Fitting a minibinder to a histidine kinase surface

A binder covering this site on a histidine kinase from a Verrucomicrobiota bacterium faced a mixed surface. Exposed leucine, valine, methionine and phenylalanine side chains lay among acidic and basic ones. Burying nonpolar groups is generally favorable, but stripping water from a neighboring charge is costly unless the binder supplies a partner.

Target sequence: MVRPGTLGQRILVVDDEPLVCDSVRRMLAQDGHQVETAGSGKAGLDLFGKAKFDLIILDYEMPGMNGDALAAAIKTLDPLQPIVMIAANPEALASSGNPLVGVDLVISKPFDFQELRAAVSRLVRQ

Starting binder, 90 residues long: SPEIRKTPEGRKVAKVAEEIAEFFLKNKEDKEARHEFLSKNAGKYVKMFSVEELKKMRQVLAEELGDPNMAQTILDYLLEEKRELEEAAQ

Folding the sequences together gives this model.
């Protein structure tokens, strides 16, 4: 539970699986963060255009717009936006050529919430 | 896993996991229906089982679904539901 006097972060979660969005939102809210969710890359980009986020967590495997395309679009608009990507096979992504997908950290699926919490703490501190 | 089914408690866990998996497989293309199903039923499932029993459910879900990522997603949903219900009861 977040202690009094600790500022929560504003976090956007983009994943086409509503169970993941709901689970991650609930866990991060317990840590005191304000979380918005989007079920597609397009919806995520629309929310990014309307509000400022301290961190964006996005899933790579999404229909239509994959997470790398979303990350690239966001970084074009704000090169300093911290982004975590969640992917089923991050080794295959890294070996497919261009690690410059505009993400600051990659977490493999399946992930546990301790790993995600550590990534959030690492990237939102500052 | 066969080991979970050796006790009455483990058989209950496996039966619920199979029920969830059956619904998910029948509704493979309907993510909203699957979410609604868990949302409606998670409260009763988490009251039936300890955290350790819920964790054992993951193996059965992964086997039945053929999808370890979805099995973990379902477990995470149930664990968050259990945590919230326990906090509300304080």
């Amino acid at each position: 539970m977040v202690r009094p006097g600790t500022l929560g972060q504003r976090i956007l979660v983009v994943d086409d699986e509503p169970l993941v969005c709901d689970s991650v939102r609930r866990m991060l809210a317990q840590d005191g963060h304000q979380v918005e969710t989007a079920g597609s890359g397009k919806a995520g980009l629309d929310l990014f255009g309307k509000a400022k986020f301290d961190l964006i967590i996005l899933d790579y495997e999404m229909p239509g717009m994959n997470g790398d395309a979303l990350a690239a679009a966001i970084k074009t608009l704000d090169p300093l936006q911290p982004i975590v990507m969640i992917a089923a096979n991050p080794e295959a992504l890294a070996s497919s050529g261009n690690p410059l997908v505009g993400v600051d950290l990659v977490i493999s699926k399946p992930f546990d919430f301790q790993e995600l919490r550590a990534a959030v703490s690492r990237l939102v501190r500052q | 896993s066969p080991e979970i089914r050796k006790t009455p408690e483990g058989r209950k866990v496996a039966k619920v996991a199979e029920e969830i998996a059956e619904f998910f497989l029948k509704n493979k293309e309907d993510k909203e229906a699957r979410h609604e199903f868990l949302s409606k039923n998670a409260g009763k499932y988490v009251k039936m089982f300890s955290v350790e029993e819920l964790k054992k459910m993951r193996q059965v879900l992964a086997e039945e679904l053929g999808d370890p990522n979805m099995a973990q997603t379902i477990l995470d949903y149930l664990l968050e539901e259990k945590r919230e219900l326990e906090e509300a009861a304080q």

All structures and binding outcomes here were predicted by computer, and none was measured.

At the start, binder helix 3 lay against target Asp16 through Asp22, while helix 5 ran from target Lys109 past Leu19 and Phe113 to Arg26 and Gln30.

Trial 1 introduced Glu32Pro/Tyr77Glu/Glu81Lys, and the model predicted greatly impaired binding. In helix 5, Glu77 paired with target Arg26 but put a negative charge near target Asp22, where tyrosine had rested. Lys81 lost glutamate's salt bridge to that arginine, and Pro32 gave up a faint contact with target Pro18. Charge mismatch may have hurt, as may a proline in helix 3. The starting design remained the running best.

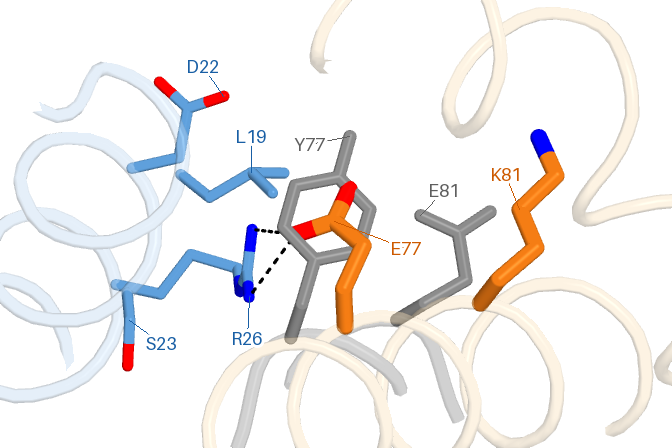
Tyr77Glu/Glu81Lys near target Asp22 and Arg26, with old side chains gray, new ones orange and target residues blue. Each close-up shows one of several predicted models, with close polar atoms joined by dashes; a bond that most other predictions lack is treated as absent in the text.

Trial 2, Thr73Ile/Glu80Ile, was predicted to be a probable improvement. In helix 5, Ile73 kept threonine's contacts with target Leu19 and Val20. Ile80 met target Met27 and Phe113, as glutamate had, and also reached Ser23 and Arg26. Nonpolar side chains plausibly suited these greasy patches better, though neither swap was tested alone. Both were carried forward.

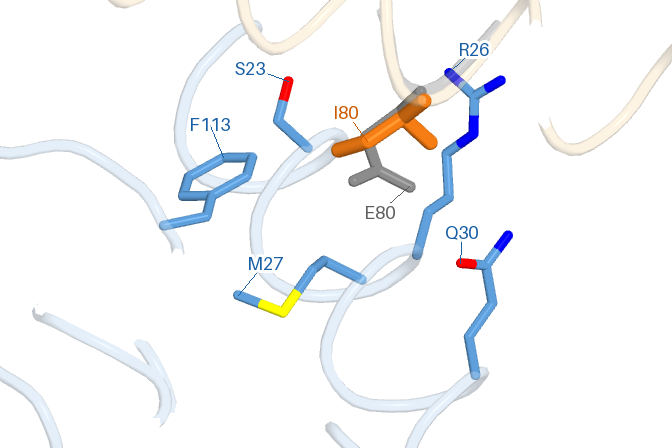
Glu80Ile among target Ser23, Arg26, Met27 and Phe113.

In trial 3, the Leu38Ile variant's computed affinity seemed about the same as that of the running best. Either isomer reached target Leu19 from helix 3, suggesting some latitude in shape, although binder Phe24 lost touch with that leucine. Leu38 stayed.

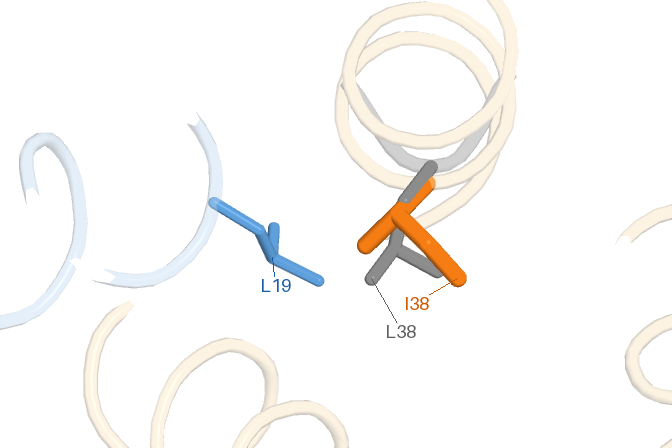
Leu38Ile beside target Leu19.

For Lys31Asn in trial 4, the model returned essentially unaltered binding. This helix 3 position traded a salt bridge with target Asp16 for a hydrogen bond to its backbone, and still touched target Pro18. One polar contact may have substituted for the other. Lys31 was retained.

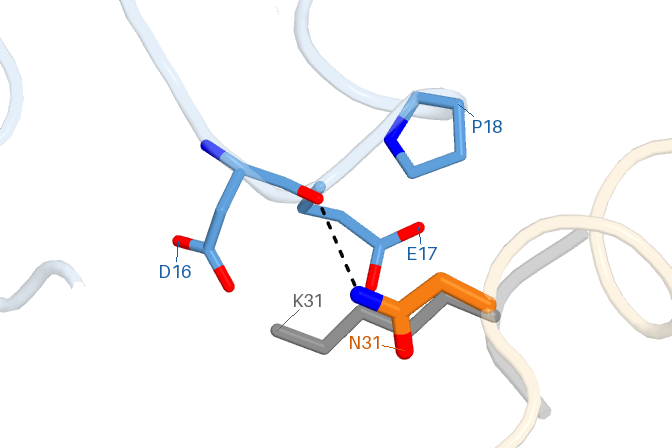
Lys31Asn with target Asp16, Glu17 and Pro18.

The prediction for trial 5 marked His35Trp/Tyr77Phe/Arg83Lys as probably a better binder. In helix 3, Trp35 preserved histidine's contacts with target Pro18, Leu19 and Asp22, including the hydrogen bond to the aspartate. Phe77 stayed against target Leu19 but lost tyrosine's hydrogen bond to Asp22, while Lys83 in helix 5 behaved like arginine. A broader ring at 35 or one less hydroxyl to bury might explain the gain. All three swaps entered the running best.

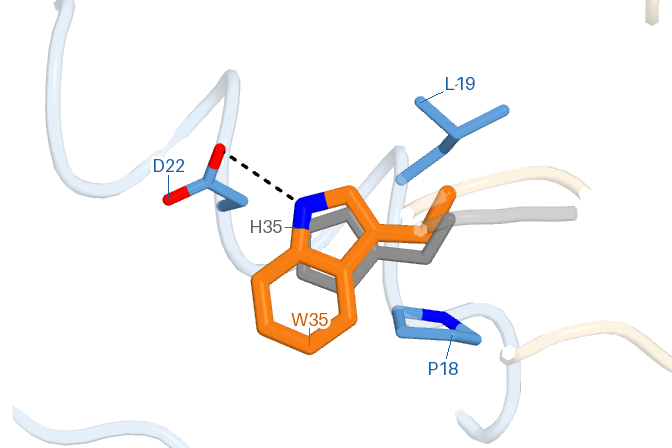
His35Trp with target Pro18, Leu19 and Asp22.

In trial 6, Lys83Thr apparently left predicted affinity about where it was. Lysine had hydrogen bonded to target Gln30 while sitting near the positive target Arg117. Threonine only grazed the glutamine, so losing a bond and relieving a repulsion may have canceled out. Lys83 stayed.

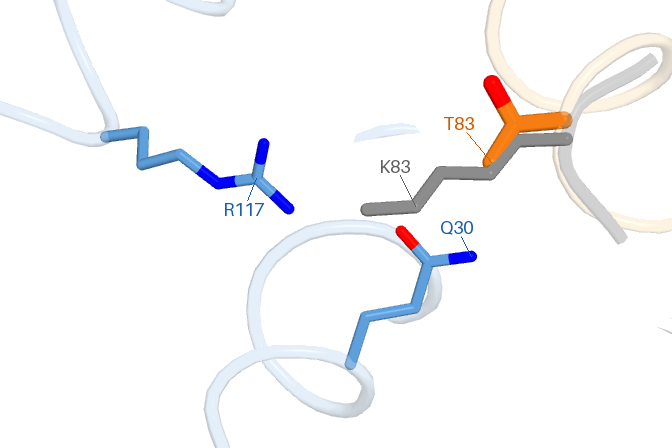
Lys83Thr near target Gln30 and Arg117.

Model output for trial 7, Trp35Arg/Ile73Val/Ile80Glu, indicated impaired binding. Arg35 formed a salt bridge with target Asp22, and Val73 kept isoleucine's partners. Glu80 lost contact with target Ser23 and Arg26 and returned a carboxylate to target Met27 and Phe113. That charge was a plausible culprit, but it was not isolated. The set was discarded.

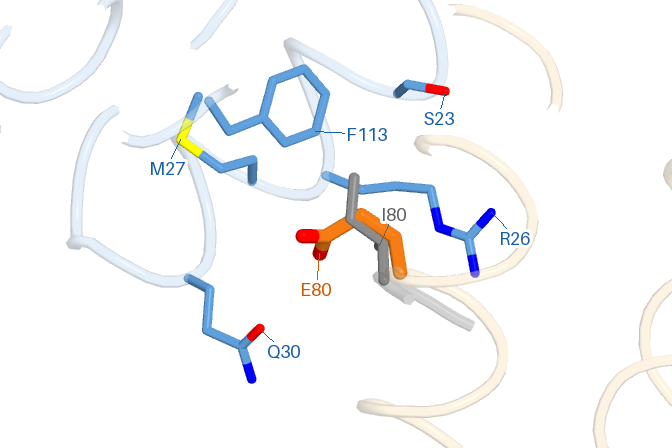
Ile80Glu among target Ser23, Arg26, Met27 and Phe113.

Trial 8, Gln72Asp/Phe77Tyr/Glu84Thr, was computed to be probably a worse binder. Along helix 5, position 72 moved from target Phe111 and Asp112 to Pro110, and position 84 exchanged its salt bridge with target Arg26 for a hydrogen bond to Gln30. Tyr77 added hydrogen bonds to target Asp22 and Arg26, but extra bonds did not make a better design. None of the swaps was kept.

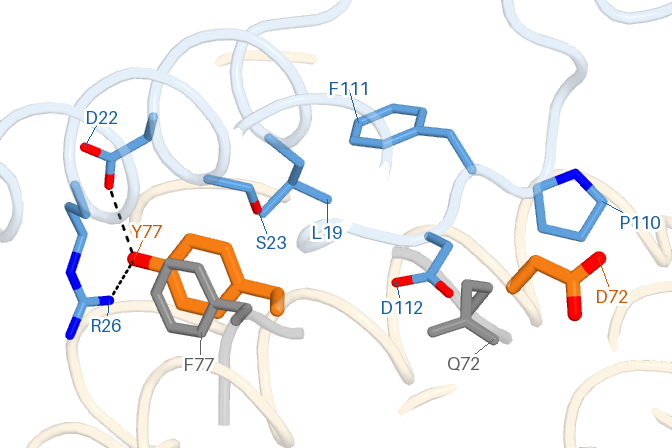
Phe77Tyr/Gln72Asp with target Asp22, Arg26, Pro110, Phe111 and Asp112.

In trial 9, the Asp76Asn variant's modelled affinity appeared higher than that of the running best. This helix 5 residue stayed against target Phe113, while its hydrogen bond moved from that residue's backbone to the backbone of target Phe111. An amide can donate a hydrogen bond and is cheaper to bury than a carboxylate, which may have suited this loop. Binder Phe77 also gained contact with target Asp22 and Ser23, and binder Glu87 bonded to target Gln30. Asn76 was adopted.

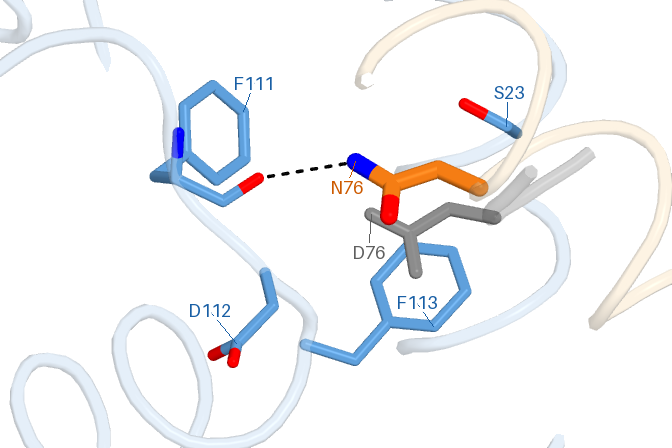
Asp76Asn beside target Phe111, Asp112 and Phe113.

For Arg34Leu/Asn69Ala/Gln72Ile in trial 10, the model gave greatly impaired binding. Leu34 in helix 3 could not keep arginine's salt bridge with target Glu17. In helix 5, Ala69 lost target Lys109, and Ile72 held target Pro110 but lost Phe111. Removing several polar groups facing the target's loops may have been costly in combination. The running best stood.

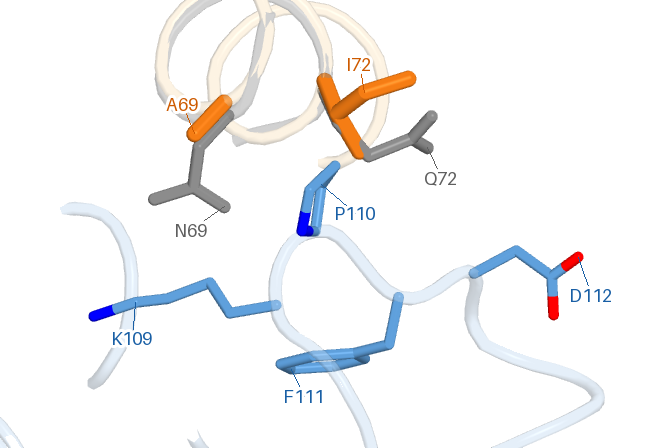
Gln72Ile/Asn69Ala along target Lys109 through Asp112.

Trial 11, Asn69Asp/Glu81Tyr, came out as a probable loss in predicted binding. Asp69 touched target Lys109 as asparagine had, without gaining a salt bridge. Tyr81 merely brushed target Arg26, where glutamate had formed one. That lost pairing was the likelier explanation, and both swaps were dropped.

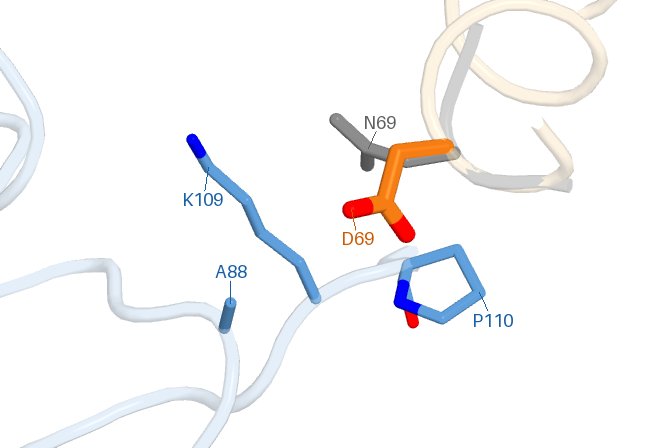
Asn69Asp near target Ala88, Lys109 and Pro110.

In trial 12, Phe24Leu/Glu32Leu/Glu84Tyr seemed roughly to match the running best in expected affinity. Position 24 in helix 2 lost target Leu19, and position 32 remained marginal. Tyr84 replaced the salt bridge to target Arg26 with a bond to its backbone and lay against it and target Gln30, perhaps compensating. Binder Arg34 also lost its bridge to target Glu17. Nothing was carried forward.

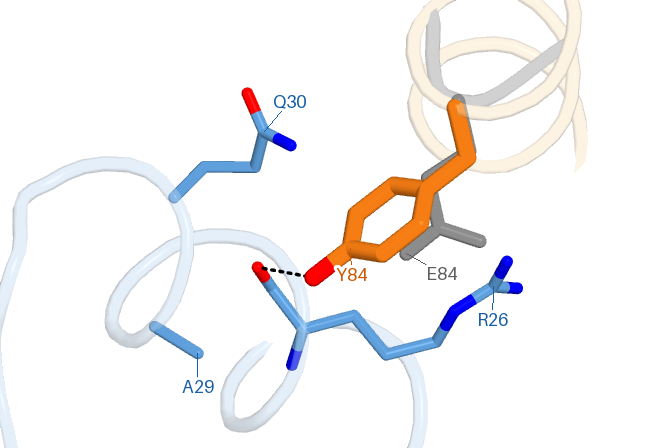
Glu84Tyr with target Arg26, Ala29 and Gln30.

The model reported little change in binding for Phe77Leu/Ile80Val in trial 13. Leu77 kept target Ser23 but no longer reached Leu19 or Asp22. Val80 retained all of isoleucine's partners except target Gln30. Smaller nonpolar residues seemed tolerable here, but were not adopted.

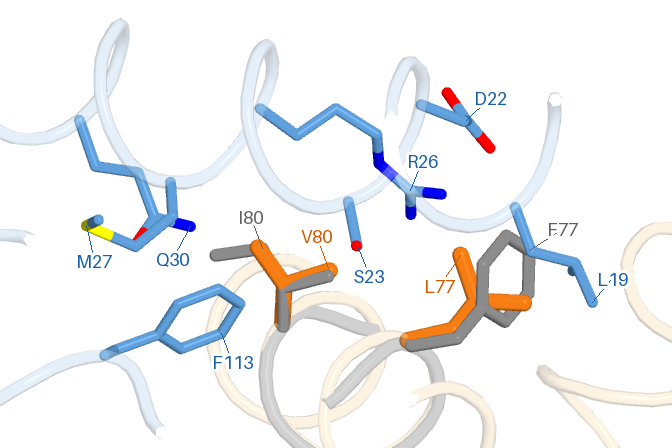
Ile80Val/Phe77Leu with target Leu19, Ser23, Met27 and Phe113.

Trial 14, Trp35Val, was predicted to be probably neutral. Valine still covered target Pro18 and Leu19 but lost the hydrogen bond to target Asp22, suggesting that neither that bond nor the large ring was essential. Trp35 stayed.

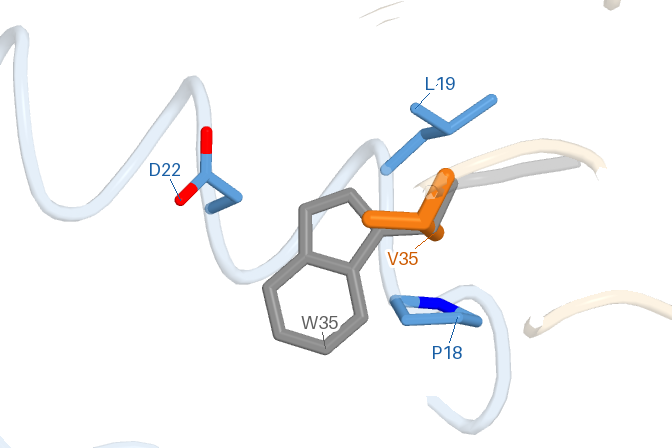
Trp35Val beside target Pro18, Leu19 and Asp22.

In trial 15, the Leu38Lys/Phe77Tyr variant's computed affinity appeared far below that of the running best. Lys38 abandoned target Leu19 for a salt bridge with target Asp22, bringing its charge close to target Arg26. Tyr77 hydrogen bonded to that arginine, and binder Trp35 lost its bond to the aspartate. Lost nonpolar cover and repulsion could explain the drop, though the tyrosine may have contributed. Both swaps were rejected.

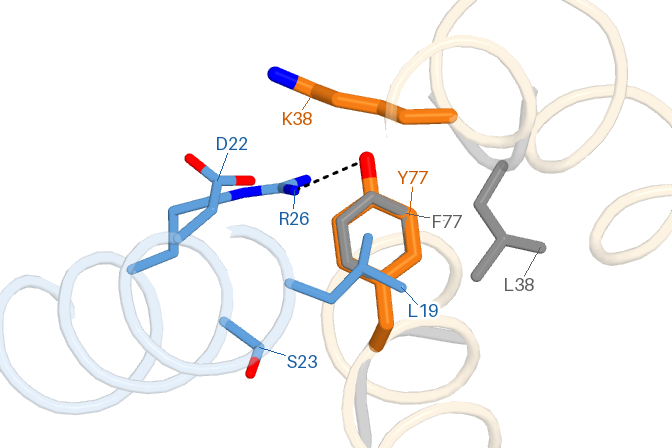
Phe77Tyr/Leu38Lys with target Leu19, Asp22, Ser23 and Arg26.

For trial 16, Asn76Leu/Ile80Met/Glu87Gln, model output pointed to impaired binding. Leu76 touched target Phe111 and Phe113 but could not make asparagine's backbone hydrogen bond. Met80 lost target Ser23 and Phe113, while Gln87, late in helix 5, kept the bond to target Gln30. Either of the first two swaps could have been responsible, and the set was dropped.

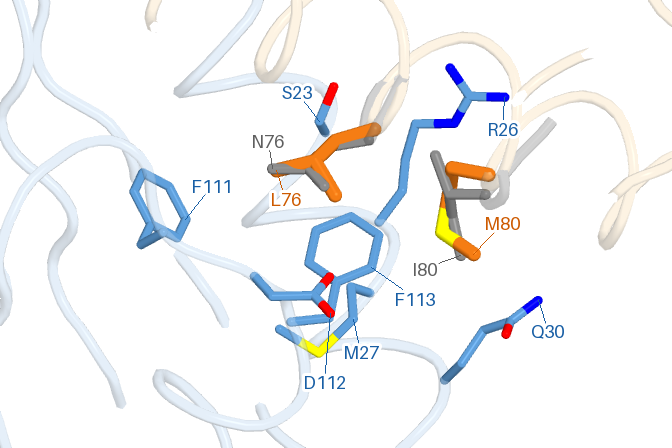
Ile80Met/Asn76Leu with target Ser23, Met27, Phe111 and Phe113.

Trial 17, Phe24Met/Pro68Met, was computed to be probably a neutral change. Met24 lost phenylalanine's contact with target Leu19, and position 68 in helix 5 only skimmed target Pro110 either way. Binder Arg34 again lost its bridge to target Glu17 without evident cost. Neither swap was kept.

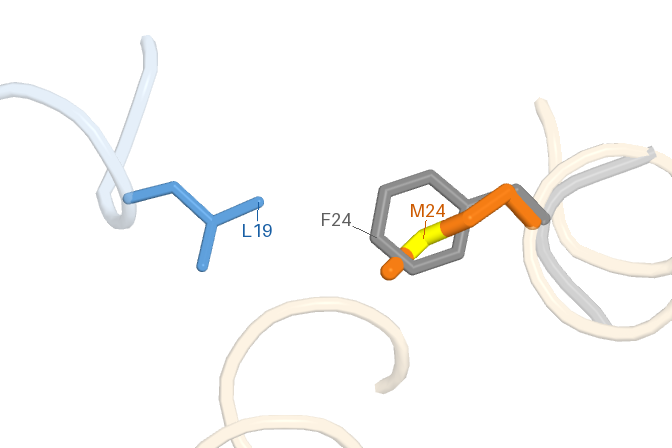
Phe24Met near target Leu19.

The overall best was the design from trial 9, carrying His35Trp/Thr73Ile/Asp76Asn/Tyr77Phe/Glu80Ile/Arg83Lys. It was predicted to bind far better than the start, with a confidently modelled interface.

Its sequence: SPEIRKTPEGRKVAKVAEEIAEFFLKNKEDKEARWEFLSKNAGKYVKMFSVEELKKMRQVLAEELGDPNMAQIILNFLLIEKKELEEAAQ

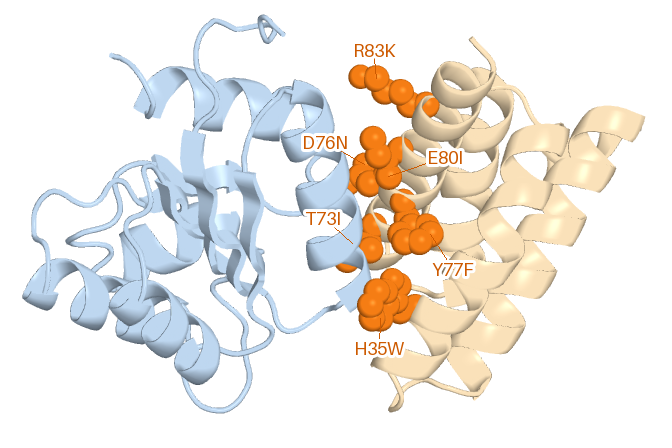
The whole final complex, with the target pale blue, the binder pale orange and side chains that differ from the start as orange spheres.

The predictions favored a nonpolar center, with binder positions 35, 38, 73 and 77 around target Leu19 and a branched residue, isoleucine or valine, at 80 against target Met27 and Phe113. The only gain traced to a single swap was asparagine at 76, bonding to the target's loop backbone. Around this center, grouped swaps supported keeping binder Glu81 opposite target Arg26, and binder Asn69 and Gln72 beside the loop. Positions 24, 31, 35, 83 and 84 tolerated some substitution. The designs to avoid, judging again from grouped swaps, put charge at 38, 77 or 80, restored tyrosine at 77, or gave up the polar contacts at 76 or 81.